The binder covers a surface of an Abi family protein from Gammaproteobacteria that has two parts: a helical face rich in aromatic side chains, and an adjoining pair of strands joined by a short loop. The binder is a 63-residue miniprotein that meets this surface mainly through its first strand and two helices.

The target sequence, which may be a single domain of the protein, is: MGYSRPWTSFSEQLELLKFRGMVVTDEAAALDYLQRVGYYRLSAYWYPFRKFEVVQDNKTGKLSTKAMDEFQPGTQFVDAVHLYLFDKQ

The starting binder is: NKKYIIIKMRDEETGEVVPEVVSKREYIEIIRKARKKYGEDFSAEEFAEALVEFLEEKLKKAQ

Modelled complex:
């Protein structure tokens, strides 16, 4: 097998993020980050921008949540990049 | 350069939504805890679990 990414190219990864609601204003830069850093490593930094349903039980104070596949409205690829760079300071 | 992310927390009985503010530094702390607890390839669901644990601790201290 001459390829290490049989079904998921960097372009396919970016299209998946856009399908989930991520705004990508500079696709070339986004592809460069995906190639240089890697999809899975970057993914940790866009998890905070996914939609969450957080519910609090007022009697116990216990929280429960469900992460959804969609991103919060207005989430940009660069939001995750900025968080990544902040972590690496 | 937004320093904070707002999470909407819904009261299960009343449906009232109360915003909770989480800083970028706090998100990094959550990411690092999730990585330590679940591994470097932690899932969105595992991140959500770490987020809930963090929020519960934060709310306790605020009281």
């Amino acid at each position: 097998m001459g390829y290490s990414r049989p079904w998921t190219s960097f372009s396919e990864q970016l299209e998946l993020l856009k399908f989930r609601g991520m705004v990508v204003t500079d696709e070339a830069a986004a592809l460069d980050y995906l190639q240089r850093v890697g999809y899975y490593r970057l993914s940790a930094y866009w998890y905070p921008f996914r939609k969450f349903e957080v519910v609090q039980d007022n009697k116990t104070g216990k929280l429960s949540t469900k992460a959804m596949d969609e991103f919060q409205p207005g989430t940009q690829f660069v939001d995750a990049v900025h968080l990544y760079l902040f972590d690496k300071q | 350069n937004k320093k904070y992310i707002i999470i909407k927390m819904r009261d299960e009985e009343t449906g009232e939504v109360v915003p909770e503010v989480v800083s970028k530094r706090e998100y990094i702390e959550i990411i690092r805890k999730a990585r330590k607890k679940y591994g470097e390839d932690f899932s969105a669901e595992e991140f959500a679990e770490a987020l809930v644990e963090f929020l519960e601790e934060k709310l306790k201290k605020a009281q």

Effects on binding are predicted from modelled interfaces, so structures and outcomes alike are computed rather than measured. Each candidate is made from the current lead, initially the starting binder, and compared with it.

The first candidate changes Lys24 to Met in the binder's first helix, where the lysine rests against target Leu83 and Phe86. With this mutation in place, the binder is predicted to bind about as well as before, and the lead is unchanged. Methionine keeps only the Leu83 contact, which suggests that touching Phe86 from here contributes little.

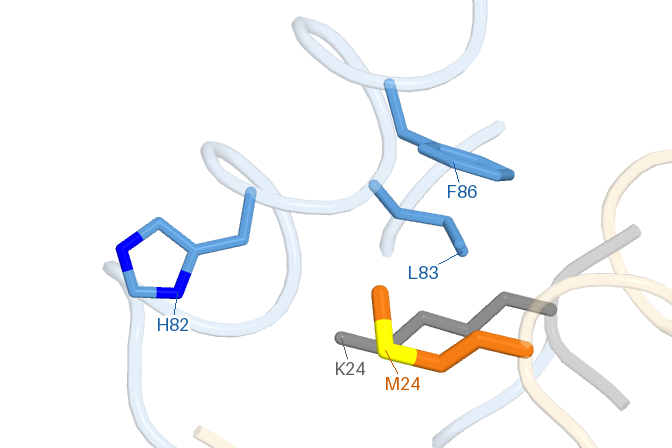
Binder Lys24 to Met beside target His82, Leu83 and Phe86, with the old side chain in gray, the new one in orange and target residues in blue. Only one of the repeated predictions is pictured each time, with dashes for its possible hydrogen bonds; the discussion ignores those that don't recur across predictions.

One position along, Arg25 to Glu reverses the charge of a binder residue that only grazes target Phe86. Once glutamate is in the sequence, predicted affinity is essentially unchanged, and the mutation is set aside. Glu25 settles against Phe86, but neither the closer contact nor the charge appears to matter much.

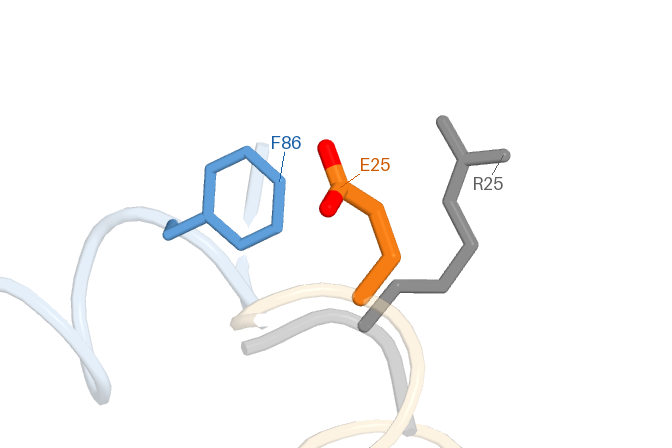
Binder Arg25 to Glu beside target Phe86.

In the binder's first strand, Asp11 to Pro replaces a residue that hydrogen bonds to target Asn58. It would seem that proline leaves predicted affinity lower, so aspartate stays. The complex cannot be modelled reliably, and any explanation is tentative. Proline has no polar side chain to offer Asn58, and it may distort a stretch where binder Arg10 and Glu12 pair with the target backbone.

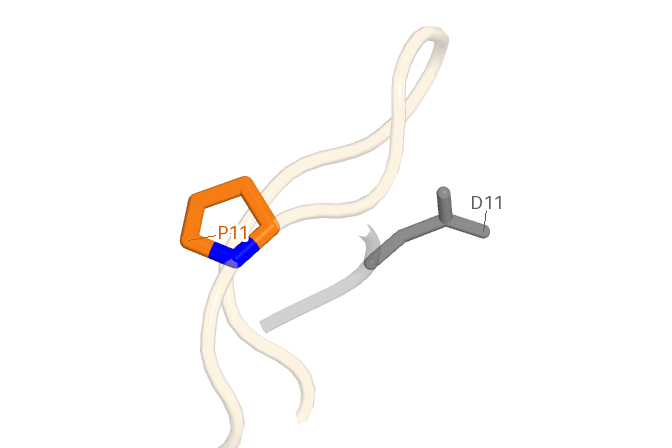
Binder Asp11 to Pro, with the previous binder superimposed on the new pose.

On the same strand, Met9 to Gln alters a side chain lying against target Val54 and Leu63. With glutamine, the prediction is that the binder may well bind less avidly, and the lead stands. No dependable pose is available to inspect, although a polar amide is probably a poor partner for these aliphatic residues.

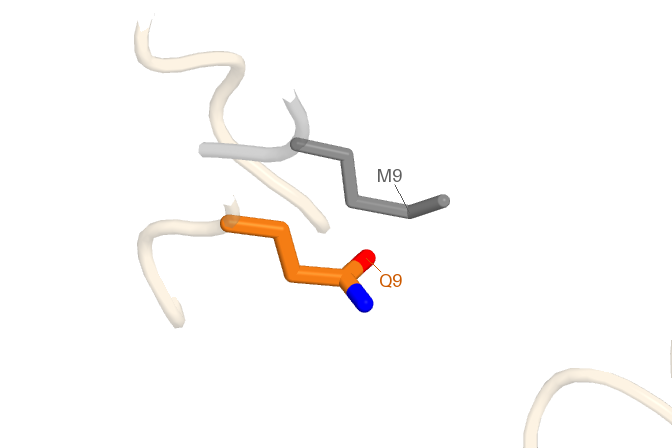
Binder Met9 to Gln, with the previous binder overlaid on the new pose.

Glu56 to Val falls in the binder's second helix, where glutamate both touches target Leu63 and hydrogen bonds to its backbone. With valine in place, the binder is expected to bind worse, and the mutation is dropped. Its placement on the target is uncertain. Valine cannot make the side-chain hydrogen bond and is less suited to a helix, either of which could contribute.

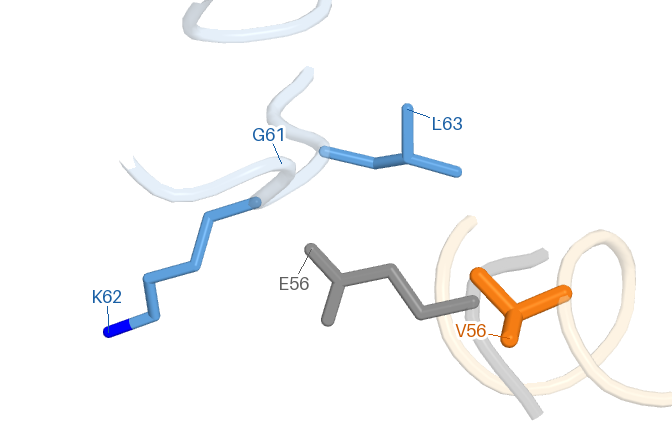
Binder Glu56 to Val near target Gly61, Lys62 and Leu63.

A turn earlier in that helix, Val52 to Thr modifies a residue packed against target Leu63 and Thr65. Once threonine is in the sequence, predicted affinity is higher, and this candidate becomes the current lead. Thr52 retains the Leu63 contact and forms a hydrogen bond to Thr65. Having nearly the shape of valine, with a hydroxyl in place of a methyl, it seems to match a site that is partly nonpolar and partly polar.

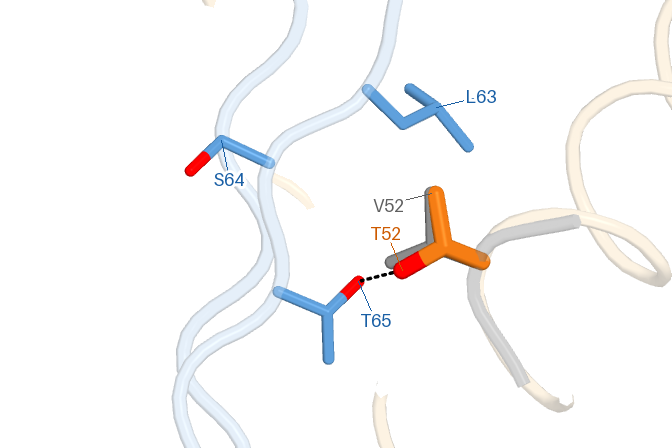
Binder Val52 to Thr with target Leu63, Ser64 and Thr65.

Near the start of the second helix, binder Ala44 to Leu enlarges a side chain that touches only target Tyr47. It would seem that leucine leaves computed affinity higher, and it is carried forward alongside Thr52. Leu44 reaches target Tyr47, Arg50, Phe52 and Ala67, while binder Asp41 gains a contact with target Tyr40. The likely benefit is that leucine fills space between the target's helix and strands that alanine leaves open.

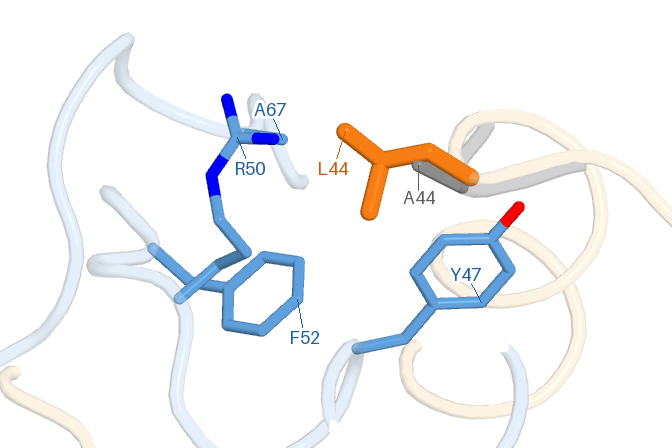
Binder Ala44 to Leu among target Tyr47, Arg50, Phe52 and Ala67.

The next candidate changes that same residue, Leu44, to Pro, exchanging its broad set of contacts for a compact ring. With proline, the modelled binder may well hold the target less avidly, so leucine is retained. Pro44 still meets target Tyr47 and Arg50 but falls short of Phe52 and Ala67, consistent with a need for reach at this position.

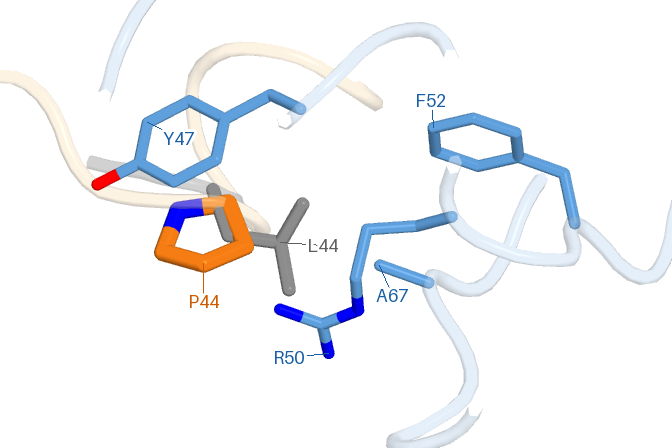
Binder Leu44 to Pro among target Tyr47, Arg50, Phe52 and Ala67.

Phe47 to Ala removes a ring from the binder's second helix that lies against target Tyr47, Pro48 and Phe52. With alanine in place, the binder is predicted to bind far worse, and the lead keeps phenylalanine. Ala47 touches only Tyr47. Binder Asp41, Phe42 and Leu44 also lose their respective contacts with target Tyr40, Tyr47 and Arg50, although binder Tyr27 gains a hydrogen bond to the backbone of target Ala44. The ring appears both to bury nonpolar surface and to keep its neighbours seated.

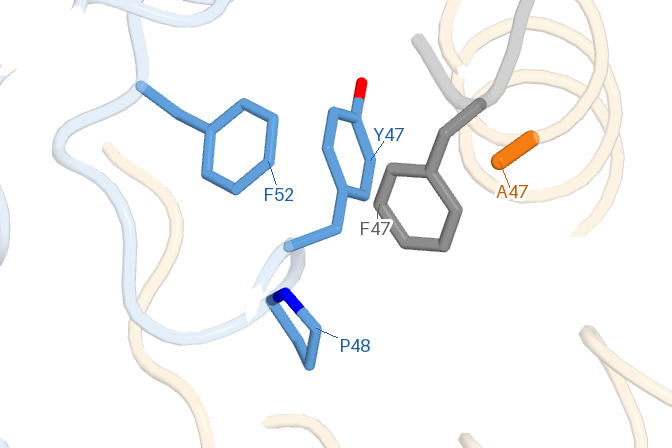
Binder Phe47 to Ala facing target Tyr47, Pro48 and Phe52.

Back on the binder's strand, Asp11 to Asn neutralises the hydrogen-bonding partner of target Asn58. Once asparagine is in the sequence, expected affinity is about the same, and the lead keeps aspartate. The hydrogen bond survives, though binder Asp41 loses touch with target Tyr40. Taken with the proline result, this suggests that hydrogen bonding or an ordinary backbone matters more here than charge.

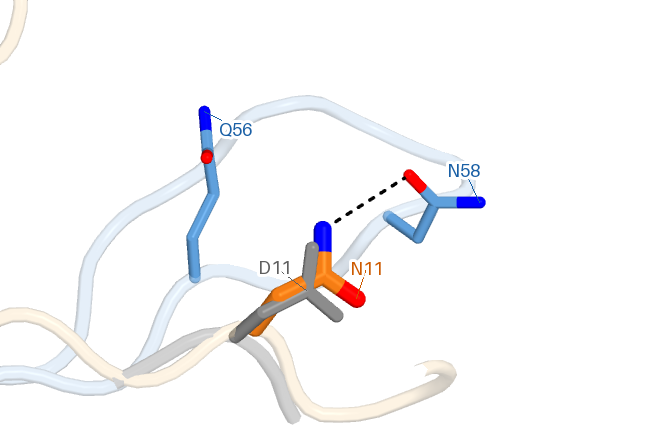
Binder Asp11 to Asn near target Gln56 and Asn58.

Met9 to Val shortens the binder side chain that spans target Val54 and Leu63. It would seem that valine leaves predicted affinity higher, and the mutation joins the current lead. Val9 touches only Val54, so the contacts do not explain the gain. Valine favours strand conformations and, unlike glutamine, is nonpolar, so it may steady the strand that pairs with the target.

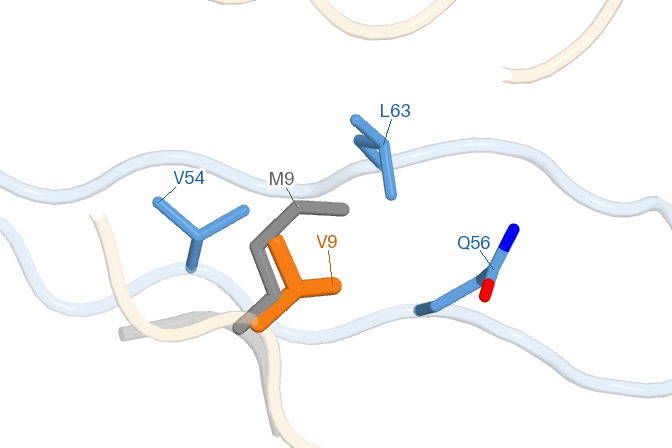
Binder Met9 to Val with target Val54, Gln56 and Leu63.

In the loop between the binder's helices, Phe42 to Gln replaces a ring resting on target Ala44 and Tyr47. With glutamine, the binder may well bind less avidly according to the prediction, and the candidate is not kept. The ring's packing disappears, while backbone hydrogen bonds form from binder Gln42 and Leu44 to target Tyr47, and from binder Lys2 to target Asp79. These apparently do not repay the loss of nonpolar contact.

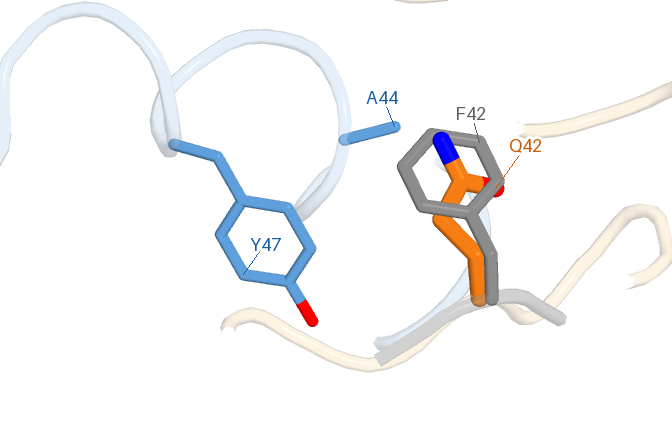
Binder Phe42 to Gln beside target Ala44 and Tyr47.

Ala48 to Phe adds a ring to the binder's second helix, where alanine just brushes target Phe52 and Thr65. With phenylalanine in place, modelled binding is weaker, so alanine remains. Phe48 packs against target Phe52, Thr65 and Ala67, but binder Leu44 loses both Phe52 and Ala67, amid other contact shifts across the interface. The ring probably competes for space that leucine already fills well.

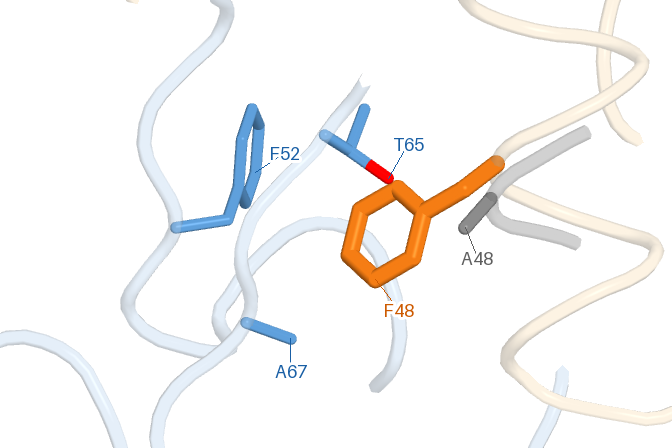
Binder Ala48 to Phe with target Phe52, Thr65 and Ala67.

In the binder's first helix, Ile31 to Val trims a side chain that sits on target Ala44 and Tyr45. Once valine is in the sequence, predicted affinity is lower, and isoleucine is kept. Val31 maintains the Tyr45 contact but no longer reaches target Ala44, suggesting that the extra carbon is needed for a close fit.

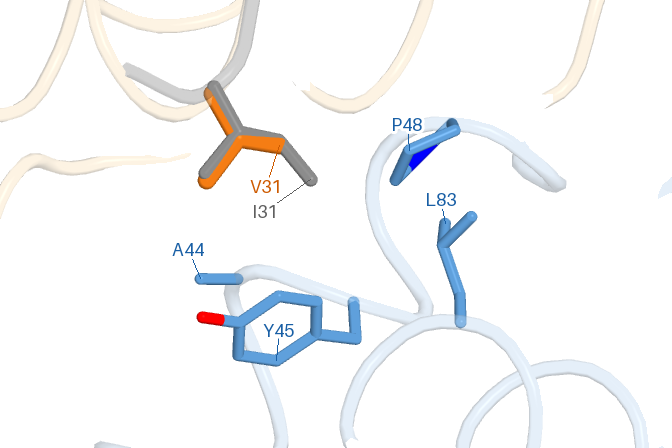
Binder Ile31 to Val among target Ala44, Tyr45, Pro48 and Leu83.

Tyr27 to Gln, in the same helix, replaces an aromatic residue that leans on target Pro48. It would seem that glutamine leaves computed affinity higher, and this candidate becomes the current lead. Gln27 touches both Pro48 and target Leu83. Binder Lys3 also takes over from Lys2 against target Phe49 and Asp79, forming a salt bridge with the latter. The slimmer side chain may fit better, or the gain may come through the rearranged amino terminus.

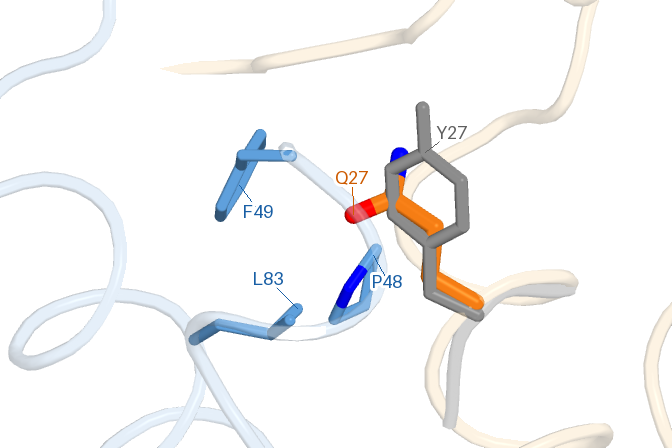
Binder Tyr27 to Gln near target Pro48, Phe49 and Leu83.

Next to it, Ile28 to Val shortens a binder residue in contact with target Tyr45, Leu83, Phe86 and Asp87. With valine, the modelled binder may well bind just as before, and the lead is left alone. Val28 gives up only Tyr45, and elsewhere binder Asp11 stops packing against target Asn58. The remaining contacts seem sufficient, in contrast to the same trimming at binder position 31.

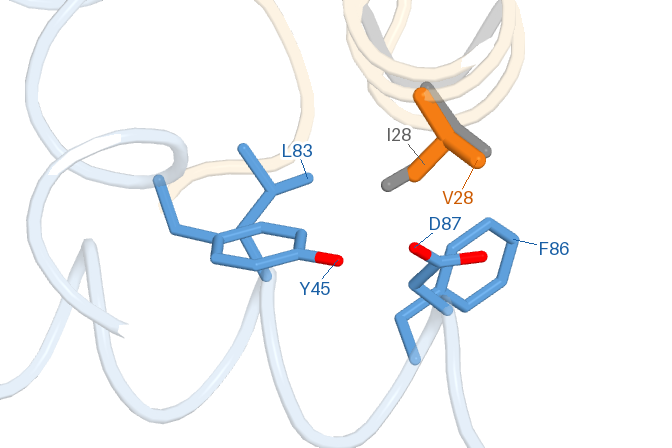
Binder Ile28 to Val among target Tyr45, Leu83, Phe86 and Asp87.

Ile5 to Glu introduces a charge into the binder's first strand, where isoleucine covers target Pro48 and Phe49. With glutamate in place, the binder is predicted to bind far worse, and the mutation is rejected. Glu5 makes no persistent contact with the target, and binder Lys3 loses its hold on target Phe49 and Asp79, including the salt bridge. A carboxylate is costly to bury against nonpolar surface, which probably unseats this end of the binder.

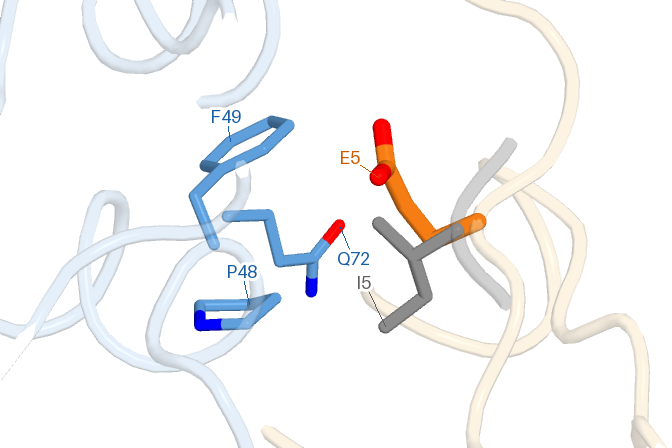
Binder Ile5 to Glu near target Pro48, Phe49 and Gln72.

The best design overall combines Met9 to Val, Tyr27 to Gln, Ala44 to Leu and Val52 to Thr. It is predicted to bind far better than the starting binder, and its interface is modelled with confidence.

Its sequence is: NKKYIIIKVRDEETGEVVPEVVSKREQIEIIRKARKKYGEDFSLEEFAEALTEFLEEKLKKAQ

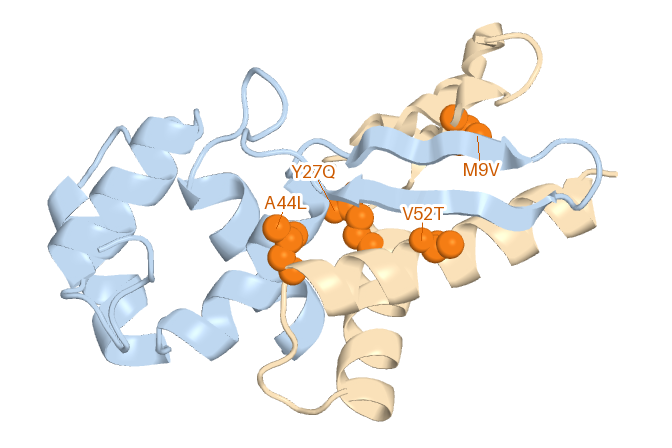
The final complex, with the target in pale blue, the binder in pale orange and the side chains that differ from the start as orange spheres.

Above all, the predictions favour close nonpolar coverage of the target surface from Ala44 to Phe52. Binder Ile5 and Phe47, which both touch target Pro48, show the largest losses on replacement. They are supported by an aromatic ring at binder position 42, the full length of isoleucine at 31 and the reach of leucine at 44. At binder position 27, glutamine is preferred to tyrosine and comes with a salt bridge between binder Lys3 and target Asp79.

Along the target's strands, where binder Arg10 and Glu12 pair with the backbone, the predictions favour valine at binder position 9. They also favour hydrogen-bonding side chains nearby: aspartate or asparagine at 11 for target Asn58, threonine at 52 for target Thr65, and glutamate at 56 for the backbone of target Leu63. Binder positions 24, 25 and 28 tolerate the mutations tried. The changes to avoid are charged or polar side chains at 5, 9 and 42, proline at 11 or 44, shorter side chains at 31 and 47, valine at 56, and bulk at 48 that competes with binder Leu44.